Sequence changes in a minibinder against a putative bacterial acetyltransferase

Target, a putative bacterial acetyltransferase: MNKNSDSVKMLKENIVVRTMSNGDIDELVAIWLDVSIKAHDFIPKKYWVENKTLMKADYLPNAEIYVAEVAGRIDGFVALIKNHIAAFFVRSEQQGKGIGTILLDYARELRSELTLNVYQKNKKSVSFYQAKGFEIAAETWDERTQEMEFIMRWVKPS

Starting minibinder: EKLSEEELKKYAEKFDKEYKKFLKKRGLKPKGNPKFKFKELKFFAKRYDLETLVLIYFIRKLFII

All structures and outcomes here were predicted by computation, and no affinity was measured.

(1) F43V changed a residue in the binder's second helix that lay against target T115, A137, I151 and R153. The mutant scored level with the starting design, which remained the baseline. Valine still reached target A137 and I151, suggesting that this strand surface did not require a ring.

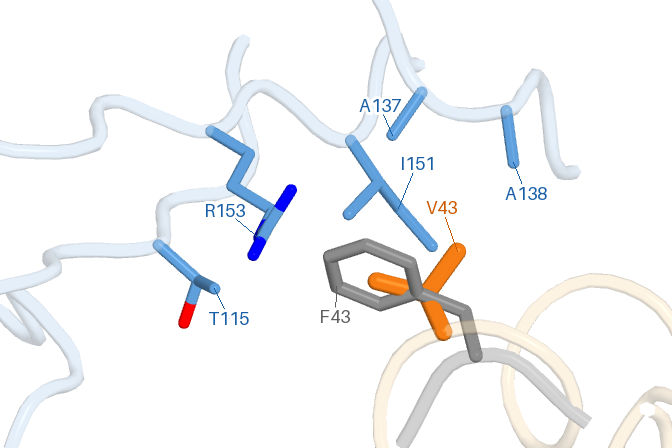
F43V near target T115, A137, I151 and R153, with the old side chain gray, the new one orange and target residues blue. Only one of the repeated predictions is pictured each time, with dashes for its possible hydrogen bonds; the text goes by what most predictions agree on, which may be fewer bonds.

(2) L62F altered the end of the binder's third helix, where leucine met target W32, Y47, N51 and Y59. Predicted affinity was essentially unchanged, and leucine stayed. The ring lost target Y47 and the backbone hydrogen bond to W32, but its remaining packing apparently sufficed.

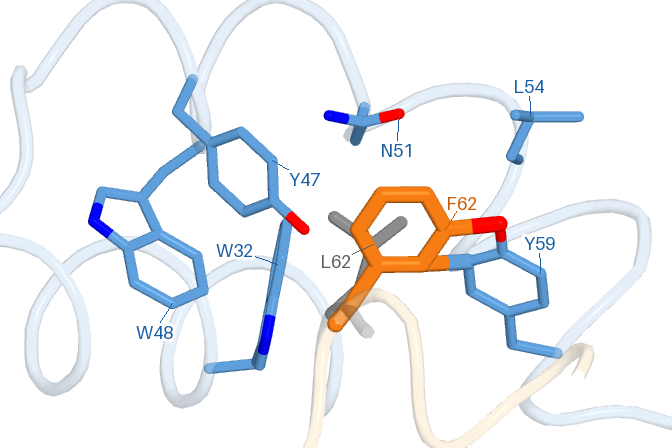
L62F among target W32, Y47, N51 and Y59.

(3) E40I/L55N/I56F replaced a binder glutamate hydrogen-bonded to target T140, and third-helix residues touching target N62 and I81 (L55) or I81 and H84 (I56). The predicted loss was large, and the baseline stood. No reliable pose emerged. Polar asparagine or bulky phenylalanine may have disrupted packing on target I81, but no change was isolated.

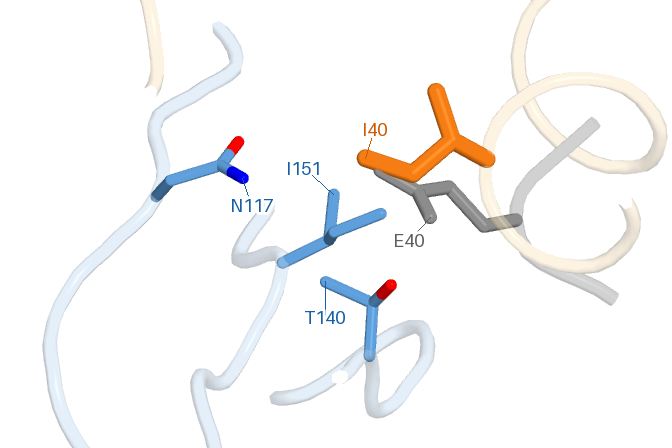
The site of E40I, with target N117, T140 and I151.

(4) F44Y/L62F paired the earlier leucine change with one in the second helix, where binder F44 rested on target H84 and I151. The predicted effect was neutral, so neither was kept. Tyrosine added a hydrogen bond to target N117 and binder F62 reached target W48, without evident benefit.

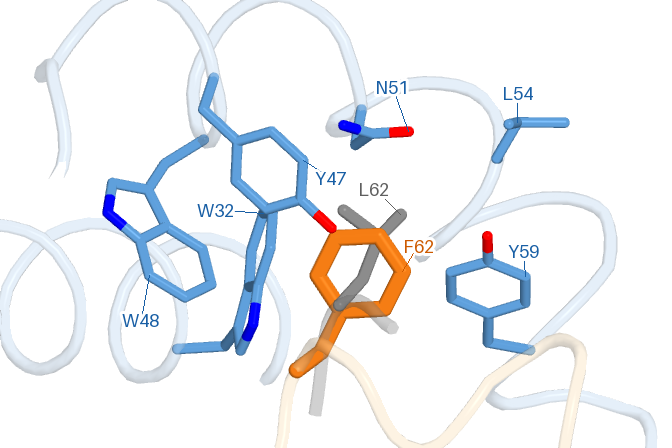
L62F beside target W32, Y47, W48 and N51.

(5) In K35S/K61A/L62Y, the binder's loop residue K35 had grazed target E143, K61 had contacted target Y47 and R144, and L62 had sat by target W32. The mutant scored alongside the baseline and was set aside. Alanine retained target R144 and tyrosine touched only target N51, so the lost contacts seemed dispensable in this background.

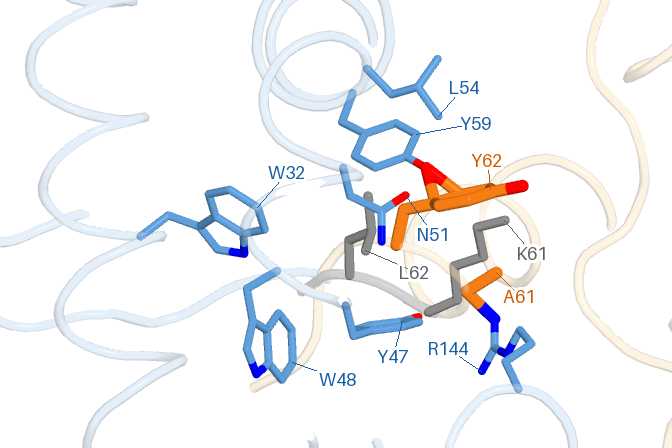
L62Y and K61A with target W32, Y47, N51 and R144.

(6) F58Y/I64K/I65T changed binder F58, a third-helix residue against target D58 and Y59, and the binder's tail. There, I64 touched target N117, V118, Y119 and E149, and I65 touched target F88, F89 and Y129. Predicted affinity increased sharply, and this mutant became the baseline. Binder Y58 hydrogen-bonded to target D58. Lysine formed salt bridges with target D142 and E149, a hydrogen bond to Y119, and backbone bonds with A86 and F88. Threonine hydrogen-bonded to the target N117 backbone. The polar tail probably matched these acids and backbone groups better, although the changes were not separated.

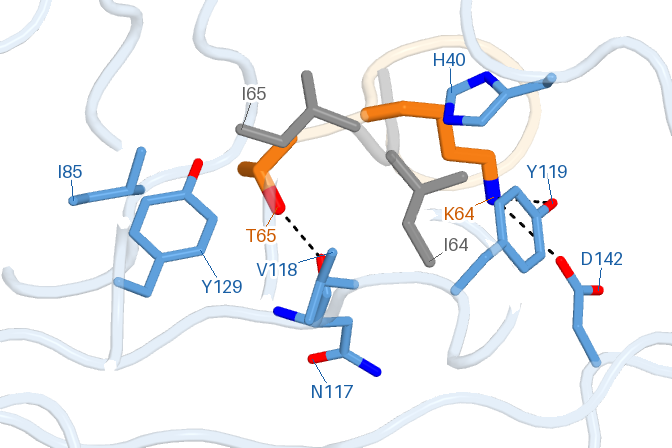
I65T and I64K with target I85, N117, Y119, Y129 and D142.

(7) Y58F/K64I reverted the binder tyrosine bonded to target D58 and the lysine paired with target D142 and E149. The mutant scored below the baseline and was dropped. Isoleucine returned to packing on target N117, V118, Y119 and E149, without salt bridges or the backbone bonds to A86 and F88. Losing these, or the tyrosine's hydrogen bond, could explain the decline.

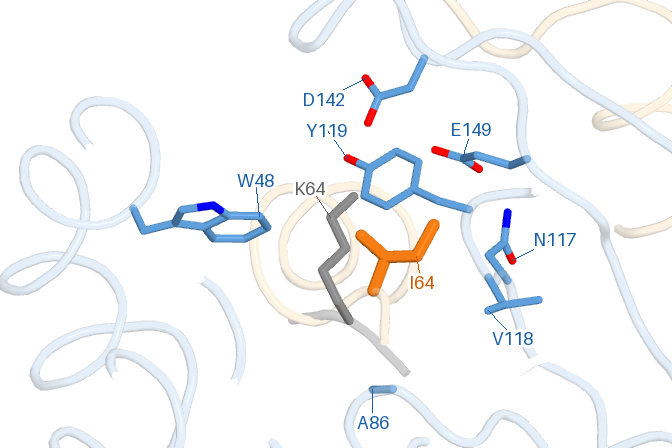
K64I near target A86, Y119, D142 and E149.

(8) F36H/I59Y changed a binder loop residue with no persistent target contact and a third-helix isoleucine against target Y59 and I81. The result was a predicted gain, and both changes entered the baseline. Histidine made no lasting contact and tyrosine kept the same partners, while binder F63 gained target A63 and binder K64 lost its bridge to target E149. The ring may have filled its site better, but the contacts did not settle the cause.

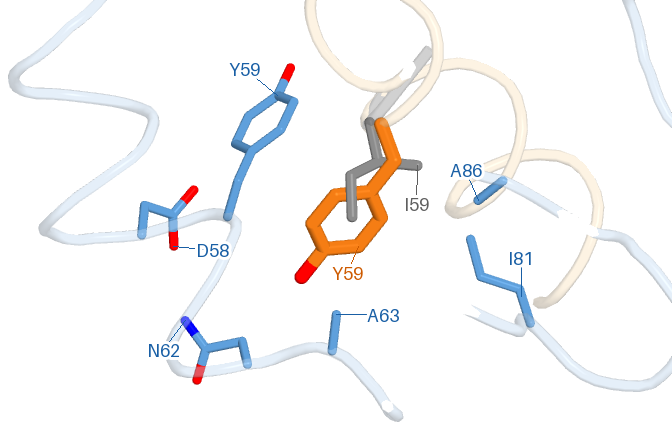
I59Y beside target Y59, N62, A63 and I81.

(9) R60K exchanged a third-helix arginine that touched target N117 and formed a salt bridge with target E149. Predicted affinity held steady, and arginine was retained. Lysine preserved both interactions, suggesting that either cation could serve.

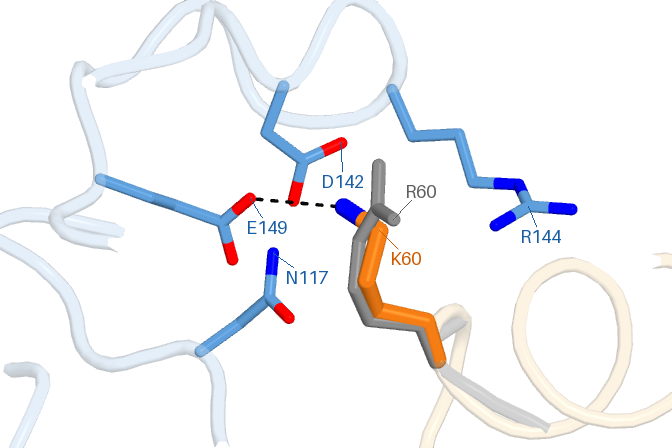
R60K with target N117, D142, R144 and E149.

(10) F43L/F44L/R47Y altered the binder's second helix, where the phenylalanines flanked target I151 and R47 paired with target E113 while lying near the like-charged R153. The predicted effect was negligible, leaving the baseline intact. Both leucines still covered target I151, and tyrosine lay against target R153. Relief of repulsion may have offset the lost salt bridge.

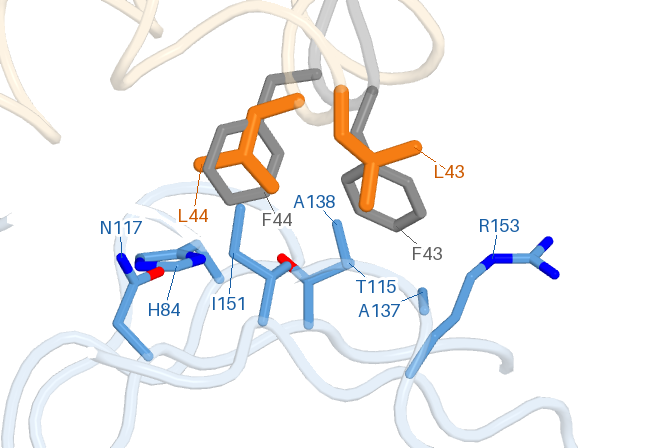
F43L and F44L over target H84, T115, A137 and I151.

(11) K35R/K61R replaced the binder lysine skimming target E143 and the one contacting target Y47, N51 and R144. The mutant tied with the baseline and was not adopted. Binder R35 found no stable partner. Binder R61 exchanged the hydrogen bond to target N51 for one to target Y59 and approached the positive R144, apparently an even trade.

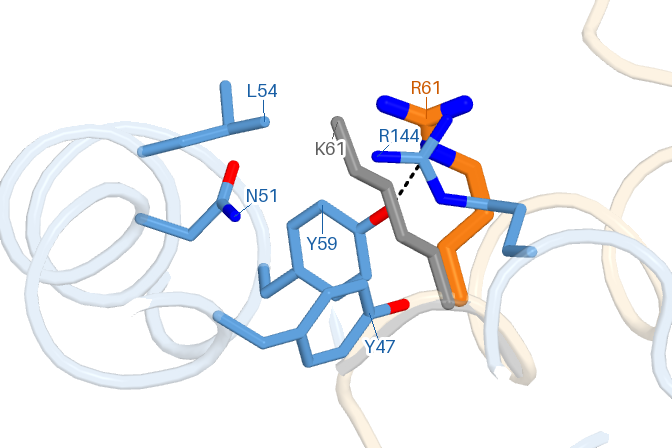
K61R among target Y47, N51, Y59 and R144.

(12) F43Y/Y58F added a hydroxyl to the binder ring on target A137 and I151 and removed the one bonded to target D58. Predicted affinity barely moved, and the baseline stayed. Binder Y43 touched target A137, A138 and I151, while binder F58 kept its packing and backbone bond. The hydroxyl at 58 thus appeared dispensable, pointing to K64I as the likelier cause of the loss in mutant 7.

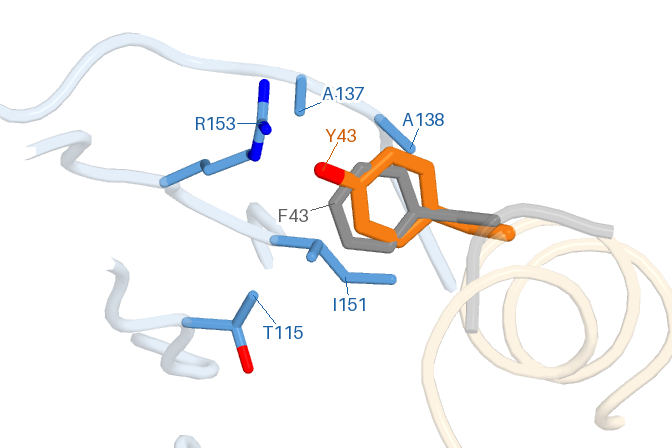
F43Y beside target A137, A138 and I151.

(13) R26Y/P34Y/Y48L removed a first-helix salt bridge to target D58, a loop proline glancing off target E143, and binder Y48. That loop tyrosine lay along target K82, N83 and H84, hydrogen-bonding to T115 and the N83 and H84 backbone. The predicted effect was strongly negative, and the mutant was discarded. It could not be placed with confidence. Leucine lacks the tyrosine's hydroxyl, but losing the salt bridge or the rigid proline could also have mattered.

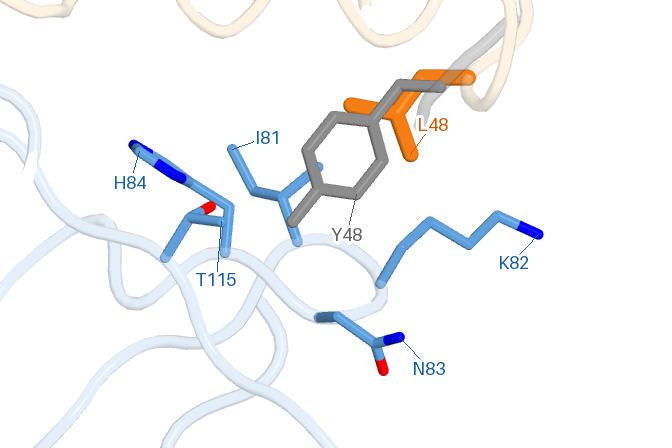
Y48L near target K82, N83, H84 and T115, with the mutant superimposed on the earlier design's pose.

(14) E40M/F43W/R47F changed second-helix residues that touched target I151 (E40 and F43) or E113 and R153 (R47). The mutant scored on a par with the baseline and was not carried forward. Methionine only brushed the target, tryptophan spread from target T115 to R153, and phenylalanine lay on R153. This surface seemed indifferent to extra hydrophobic bulk.

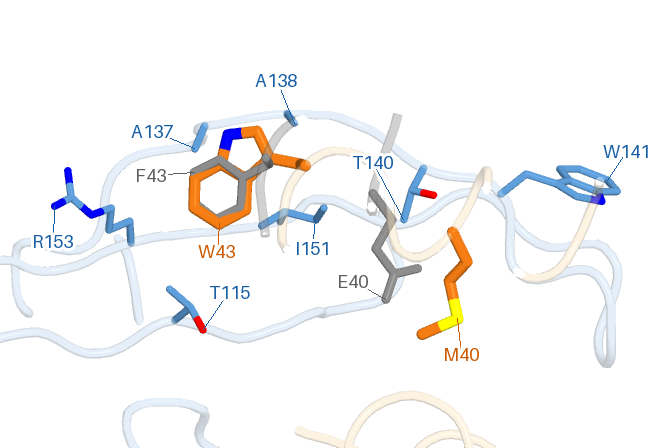
F43W and E40M with target A137, T140, I151 and R153.

(15) L55M/Y58V/F63W changed binder L55 on target I81, Y58 on target D58 and Y59, and the tail residue F63, enclosed by target M55, Y59, L60, A63, A79, A86 and A87. The combination was expected to hurt binding and was rejected. Methionine added target N62 and tryptophan added target I65, whereas valine kept only a backbone bond. Lost ring packing at 58 or crowding at 63 may have been responsible.

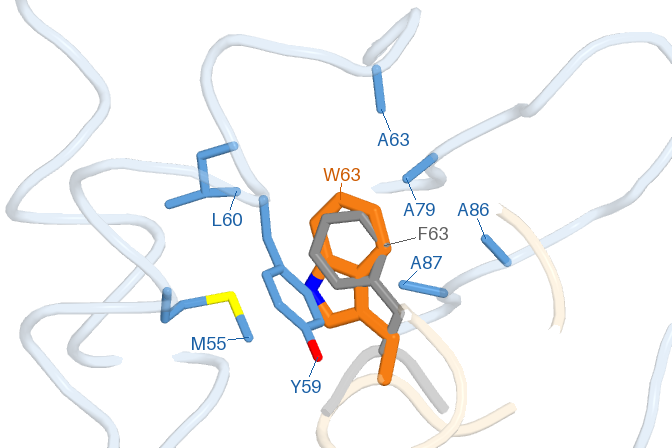
F63W among target M55, Y59, L60, A79 and A86.

(16) H36L/F43Q/L62F replaced a binder histidine without lasting target contact, the ring on target A137 and I151, and the leucine against target W32, N51, L54, M55 and Y59. Predicted affinity decreased steeply, so the baseline was kept. Leucine at 36 found no regular partner, glutamine hydrogen-bonded to the target A137 backbone, and binder F62 packed only against target N51 and L54. Binder Y57 also lost contacts with target E143 and R144. Because L62F had been neutral earlier, the polar glutamine, the loop change or the combination might have been at fault.

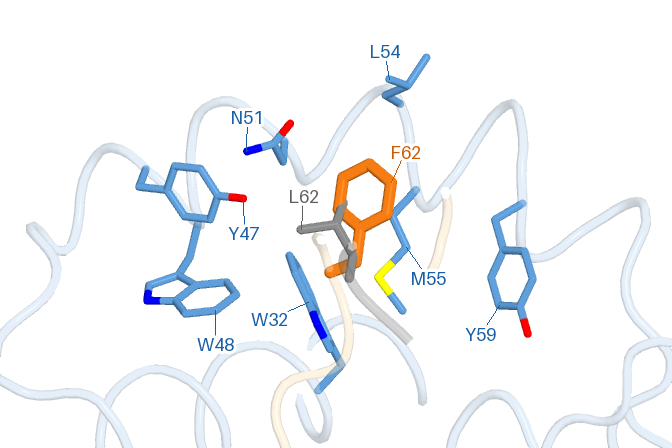
L62F with target W32, N51, L54, M55 and Y59.

(17) K35A shortened the binder loop lysine that marginally touched target E143. The mutant scored above the baseline and replaced it. Alanine made no consistent contact, but binder K37 now reached target E143, binder E40 hydrogen-bonded to target N117, and binder R26 touched target N62. The effect was presumably indirect, and the contacts did not explain why serine and arginine here, each accompanied by other changes, had been neutral.

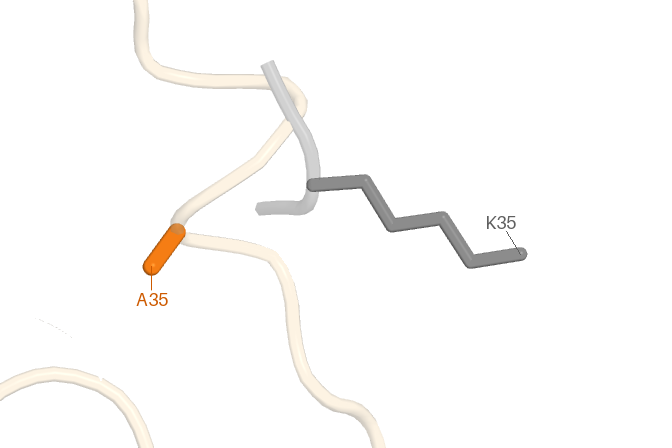
K35A, with the old binder superimposed on the mutant's pose and no target residue near enough to draw.

(18) K37S changed the binder loop lysine resting against target E143. The predicted effect was neutral, and lysine stayed. Serine maintained the contact, suggesting that it did not depend on charge.

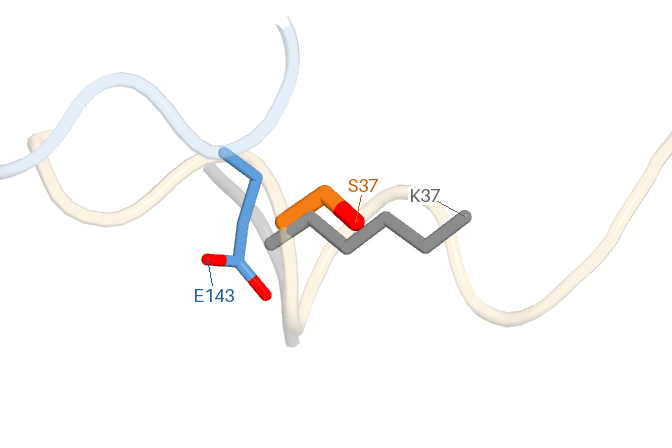
K37S beside target E143.

The best design was mutant 17, carrying K35A/F36H/F58Y/I59Y/I64K/I65T. It scored far above the starting design, with a confidently predicted interface.

Final minibinder: EKLSEEELKKYAEKFDKEYKKFLKKRGLKPKGNPAHKFKELKFFAKRYDLETLVLIYYYRKLFKT

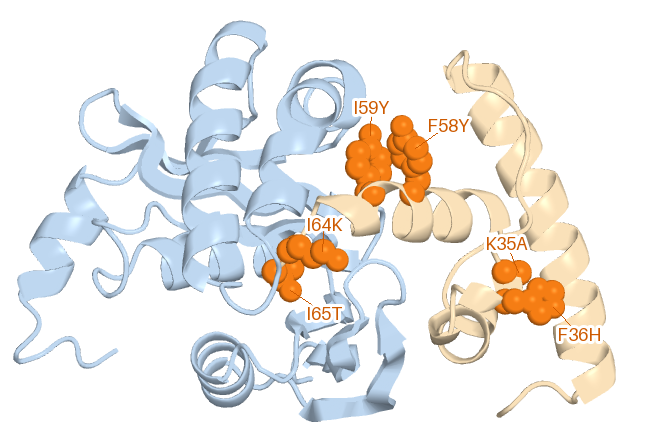
The final complex, with the target pale blue, the binder pale orange and side chains differing from the start shown as orange spheres.

Overall, the predictions favored a binder whose third helix and tail combined hydrophobic packing with polar anchors. Preferred residues were aromatics at binder 58 and 59 against target Y59, leucine at 62, and phenylalanine in the hydrophobic pocket at 63. Lysine at 64 complemented target D142, threonine at 65 bonded to the target N117 backbone, and either cation at 60 suited target E149. Binder 43 accepted hydrophobic or aromatic side chains of varied size over target I151, and alanine was favored at 35.

The predictions also supported keeping binder L55 and I56 on target I81, Y48 along target K82 to H84, and R26 opposite target D58, although these were changed only in combinations. With the same caveat, they argued against isoleucine at binder 64, valine at 58, tryptophan at 63 and glutamine at 43.